The target is a bacterial phosphatidylinositol kinase, possibly just one domain of it. The binder, an antibody Fv, sits on a site made up of a short helical stretch, a piece of strand and the neighbouring loops.

Target sequence: MNRRGKVYYQEALAGHVGQREDGGYVFAYRPEYLAQPAARAVSLTLPLRPEAYESPVLFPFFSGLLAEGNLKELQCRLHRIDPDDDFTRLLKTTRHDVIGAVTVEEEAA

Starting design: VH: QVQLVQSGSEVKKPGASVTVSCKASGYTSNNLVSHWVRQAPGQGLEWIGWILVYTGSTNYGQKFEDRVSMTRETSISTAYMELRSLRSDDTAVYYCLTWEITGETYREYWGQGTLVTVSS VL: DIQMTQSPSTLSASVGDRVTITCRASQTVKSKLAWYQQKPGKAPNILIYKADTLQNGVPARFSGGGSGTEFTLTISGLQPDDFATYYCQQYLEGIWTFGQGTKVEIK

All structures and outcomes here come from computation, not experiment. HC and LC mark the binder's heavy and light chains, and residues with neither mark belong to the target. Numbering is sequential along each chain.

At the start, Pro31, Ala35, Pro37 and Ala38 lie against largely aromatic binder side chains, while Arg30 and Arg40 form salt bridges with binder glutamates. Each variant is built on the running best and compared with it.

## HC S29K

HC Ser29, in CDR-H1, only grazes Leu48. What happens when it becomes lysine?

Predicted binding is weaker. The variant has no reliable pose, so contacts cannot explain the loss.

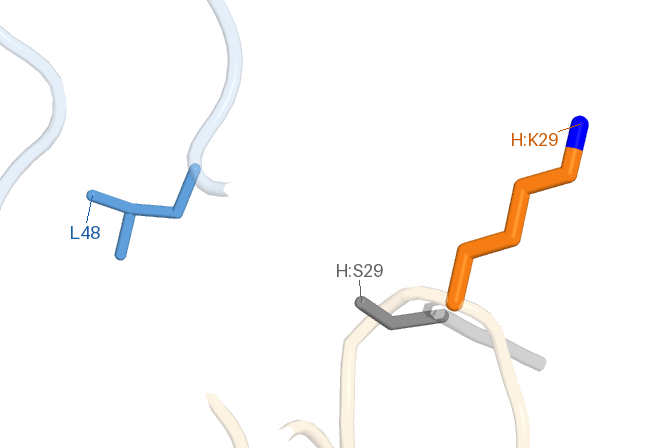
HC S29K beside Leu48, with the old side chain gray, the new one orange and target residues blue. In every panel, a dashed line is a polar contact in that particular model; the text follows the consensus of the predictions, so the two can differ.

## HC Y106L

HC Tyr106, in CDR-H3, rests against Pro37 and Ala38. Can leucine take its place?

The mutation is predicted to be strongly deleterious. No dependable pose emerges, but a branched side chain may cover this patch less well than a flat ring.

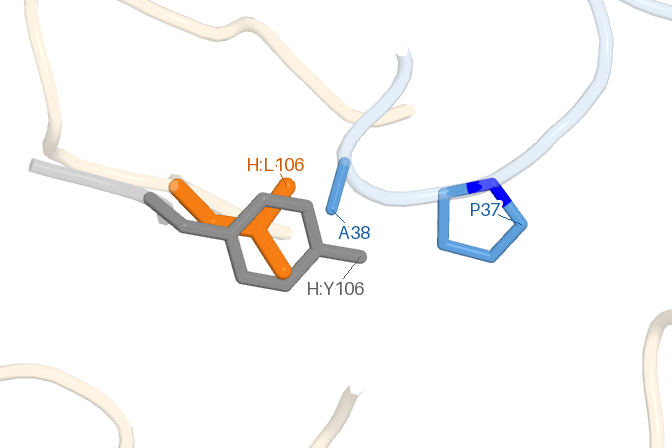
HC Y106L with Pro37 and Ala38.

## HC Y106F + LC E93R

HC Tyr106 covers Pro37 and Ala38, and LC Glu93, in CDR-L3, forms a salt bridge with Arg30. How do phenylalanine and arginine fare in their places?

Together they bring a large predicted loss, and the new contacts are uncertain. Arginine could repel Arg30, though this variant cannot separate the two mutations.

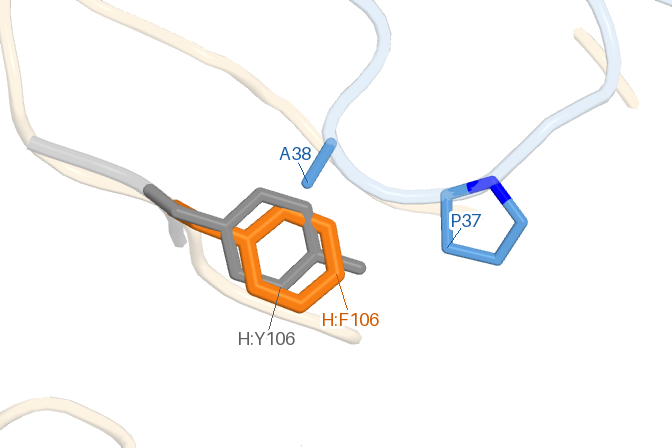
HC Y106F beside Pro37 and Ala38.

## HC Y106H

What if histidine replaces HC Tyr106 against Pro37 and Ala38?

Predicted binding is much weaker, with no trustworthy pose. The smaller, more polar ring may be a poor match for this nonpolar patch in the starting design.

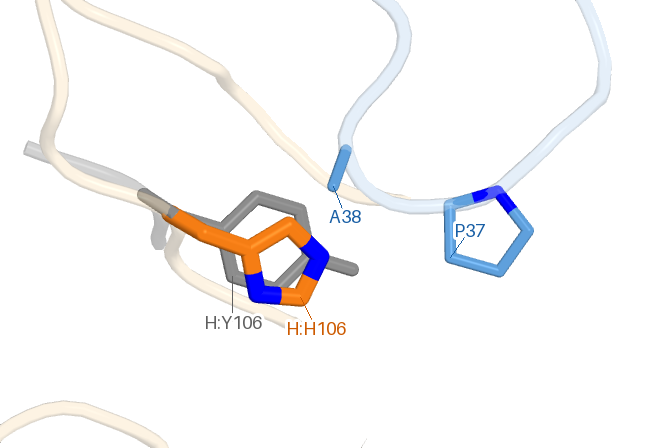
HC Y106H with Pro37 and Ala38.

## HC N30F

HC Asn30, in CDR-H1, hydrogen-bonds to Glu51. What does phenylalanine do here?

It is predicted to be deleterious. Its placement is uncertain, but its side chain cannot donate that hydrogen bond, a plausible cost.

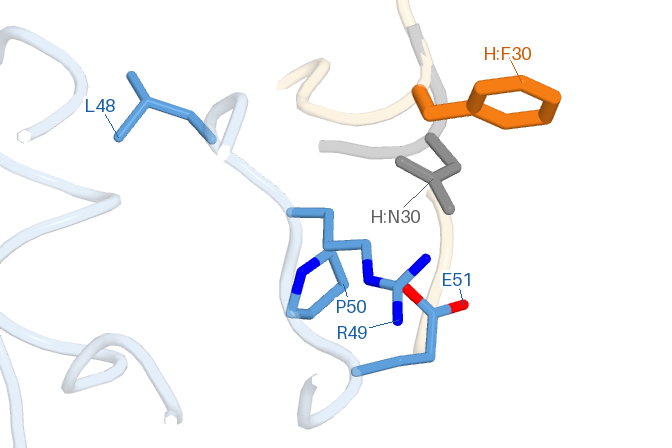
HC N30F near Leu48, Arg49, Pro50 and Glu51.

## HC Y106K

How does lysine compare with HC Tyr106 on Pro37 and Ala38?

The predicted loss is large, and the starting design remains the running best. The pose is unresolved, though a flexible, charged side chain probably replaces the ring's packing poorly.

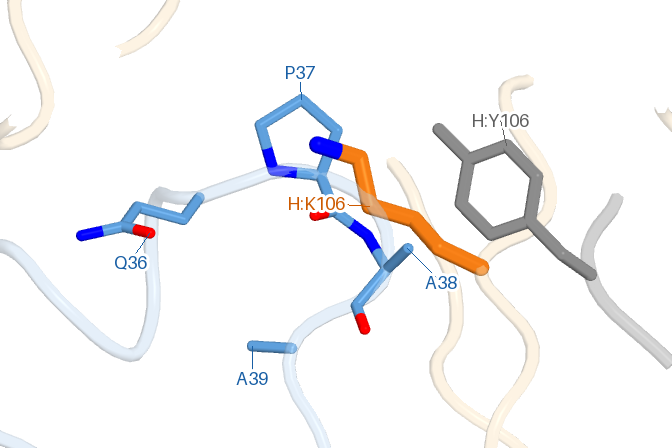
HC Y106K laid onto the earlier design's pose, with Gln36, Pro37, Ala38 and Ala39.

## LC K32Q

LC Lys32, in CDR-L1, lightly touches Ala12 and Gln36. What follows from a change to glutamine?

Predicted binding is stronger, and the mutation is carried forward. Glutamine only brushes Glu11, Ala12 and Gln36, but contacts shift elsewhere. LC Ser31 hydrogen-bonds to Glu11, LC Tyr91 meets Gln36 and HC Leu32 meets Leu48, while HC Asn31 leaves Leu34 and HC Ile101 leaves Arg40. A shorter, uncharged side chain may let the light chain settle more favorably.

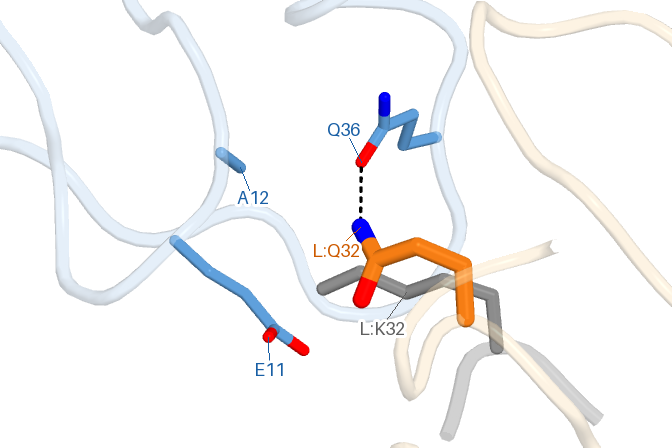
LC K32Q with Glu11, Ala12 and Gln36.

## HC I101V

HC Ile101, in CDR-H3, now lies against Ala38 and Ala39. Does shortening it to valine matter?

The mutation is predicted to be neutral and is not kept. Valine contacts Arg40 instead, and HC Trp50 picks up Glu32, suggesting an even trade.

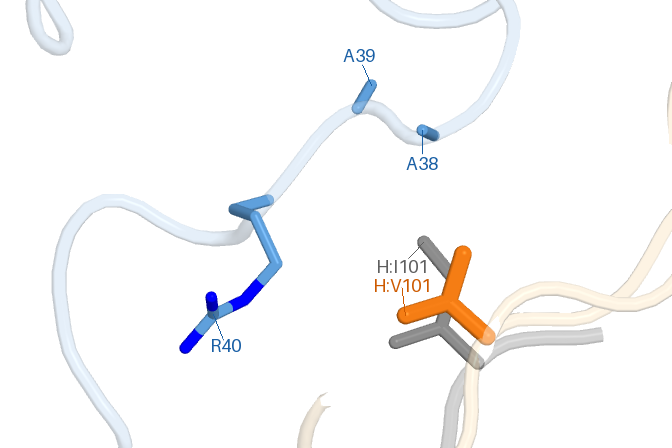
HC I101V beside Ala38, Ala39 and Arg40.

## LC Y91S

LC Tyr91, in CDR-L3, contacts Gln36 and Pro37. What is the effect of serine?

Predicted binding is about the same, so tyrosine stays. Serine still reaches Pro37, and a new backbone hydrogen bond between LC Glu93 and Gln36 may offset the one lost between LC Ser31 and Glu11.

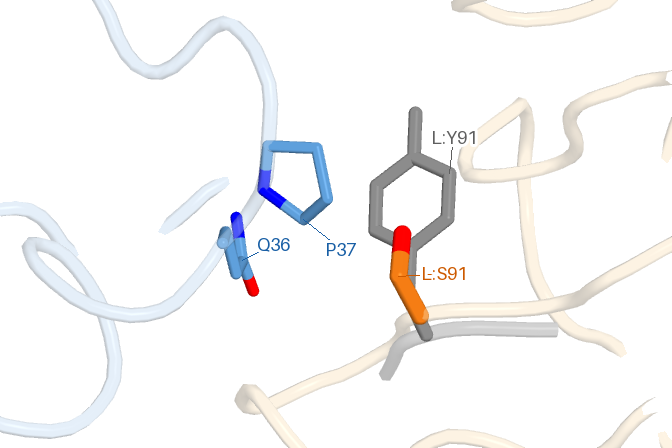
LC Y91S with Gln36 and Pro37.

## HC I101L + HC Y106N

HC Ile101 touches Ala38 and Ala39, and HC Tyr106 covers Pro37 and Ala38. What if they become leucine and asparagine?

The pair is predicted to be neutral, leaving the running best unchanged. Leucine moves onto Leu34 and Leu48, while asparagine merely skims Ala38, Ala39 and Leu48. HC Trp50 meets Glu32, HC Tyr54 meets Glu51 and LC Lys50 hydrogen-bonds to Gln10, though HC Leu32 loses Leu48. These rearrangements may compensate for the missing ring.

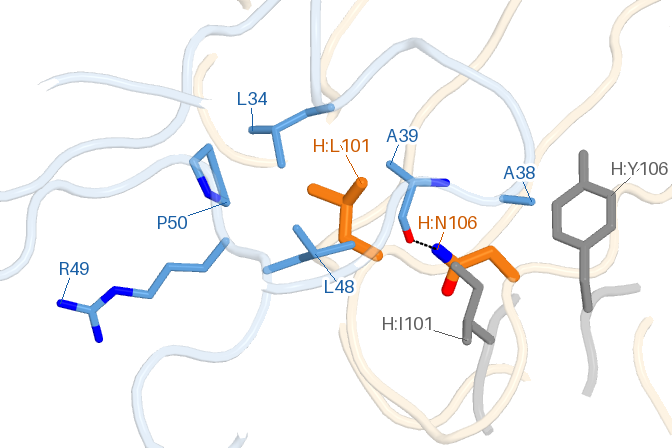
HC I101L + HC Y106N, with the old binder laid onto the new pose, near Leu34, Ala38, Ala39 and Leu48.

## HC N31I + HC I101T

HC Asn31, in CDR-H1, now has no consistent target contact, while HC Ile101 rests on Ala38 and Ala39. How do isoleucine and threonine, respectively, fare?

They give a predicted gain, and both join the running best. HC Ile31 also lacks a steady partner, and HC Thr101 contacts Leu48. The contacts do not clearly explain the gain, and neither mutation can be credited alone.

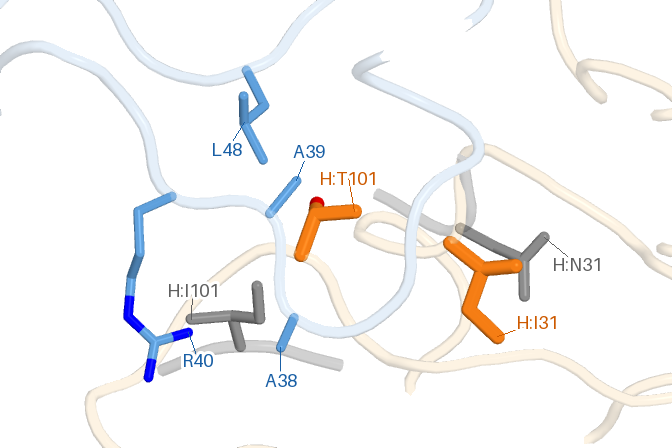
HC N31I + HC I101T with Ala38, Ala39, Arg40 and Leu48.

## HC Y106F

HC Tyr106 still lies on Pro37 and Ala38. What happens when only its hydroxyl is removed?

Predicted binding hardly changes, and tyrosine is retained. Phenylalanine keeps both contacts, so the hydroxyl seems dispensable. This points to LC E93R as the cause of the earlier paired loss, although the background has since changed.

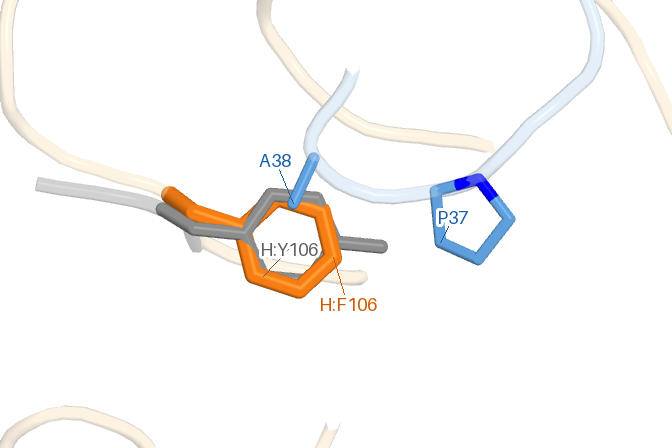
HC Y106F with Pro37 and Ala38.

## LC G94E

LC Gly94, in CDR-L3, makes glancing contact with Glu32 and Gln36. What does glutamate bring?

It brings a large predicted loss. The new side chain presses against the like-charged Glu32, and the salt bridge from LC Glu93 to Arg30 disappears, although HC Trp50 gains contact with Glu32. Repulsion is a likely cause, perhaps along with crowding.

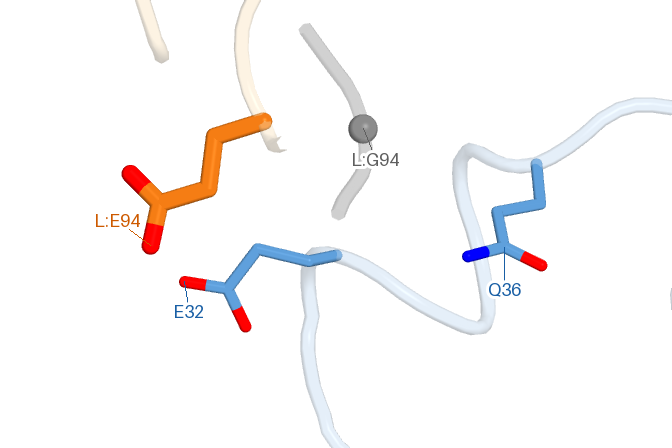
LC G94E beside Glu32 and Gln36.

## HC Y106W

How does the larger tryptophan compare with HC Tyr106 on Pro37 and Ala38?

It is predicted to be neutral and is not adopted. Both contacts persist, while HC Trp50 gains Glu32 and HC Thr101 loses Leu48. A single six-membered ring seems enough to cover this patch.

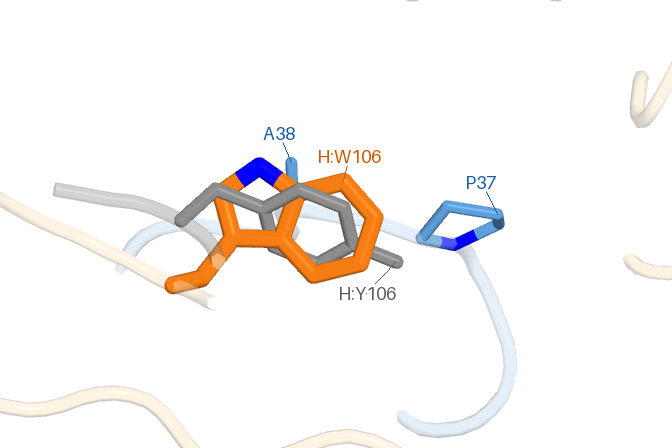
HC Y106W with Pro37 and Ala38.

## LC W96F

LC Trp96, in CDR-L3, sits against Pro37. What happens with phenylalanine?

The mutation is predicted to be beneficial and is kept. Phenylalanine holds the Pro37 contact, while LC Tyr91 loses Gln36. The smaller ring may fit more easily, but no added contact accounts for the gain.

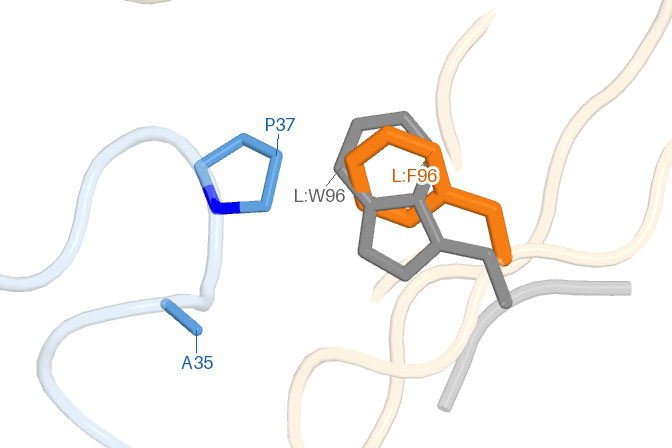
LC W96F beside Ala35 and Pro37.

## The final design

The best design overall carries HC N31I + HC I101T + LC K32Q + LC W96F. Its interface is confidently modelled, and its predicted binding is much stronger than that of the starting design.

Final design: VH: QVQLVQSGSEVKKPGASVTVSCKASGYTSNILVSHWVRQAPGQGLEWIGWILVYTGSTNYGQKFEDRVSMTRETSISTAYMELRSLRSDDTAVYYCLTWETTGETYREYWGQGTLVTVSS VL: DIQMTQSPSTLSASVGDRVTITCRASQTVKSQLAWYQQKPGKAPNILIYKADTLQNGVPARFSGGGSGTEFTLTISGLQPDDFATYYCQQYLEGIFTFGQGTKVEIK

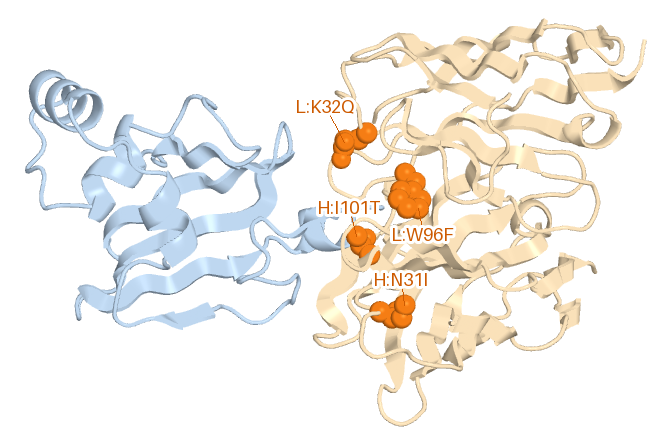
The final complex, with the target pale blue, the binder pale orange and side chains that differ from the start as orange spheres.

The predictions favor a largely aromatic cradle around Ala35, Pro37 and Ala38. HC Trp99, HC Tyr106, LC Tyr91 and LC Phe96 surround Pro37, LC Tyr49 meets Ala38, and HC His35 hydrogen-bonds to the Ala35 backbone. HC Leu32, HC Val33, HC Trp50, HC Leu52 and HC Thr55 extend the packing across Pro31, Leu34, Ala35, Leu48 and Pro50, though these five positions are untested.

At HC position 106, tyrosine, phenylalanine and tryptophan are predicted to serve about equally, while asparagine is tolerated in one rearranged double variant. Phenylalanine is preferred to tryptophan at LC position 96, and LC position 91 accepts serine. HC Ile31 and HC Thr101 are favored as a pair.

At the polar rim, the predictions favor uncharged LC Gln32, which ends up hydrogen-bonded to Gln36, and acidic LC Glu93 opposite Arg30. LC Lys30 and LC Lys50 add hydrogen bonds to the Glu11 backbone and Gln10. The predictions disfavor glutamate at LC position 94 beside Glu32, lysine at HC position 29, phenylalanine at HC position 30, and leucine, histidine or lysine at HC position 106.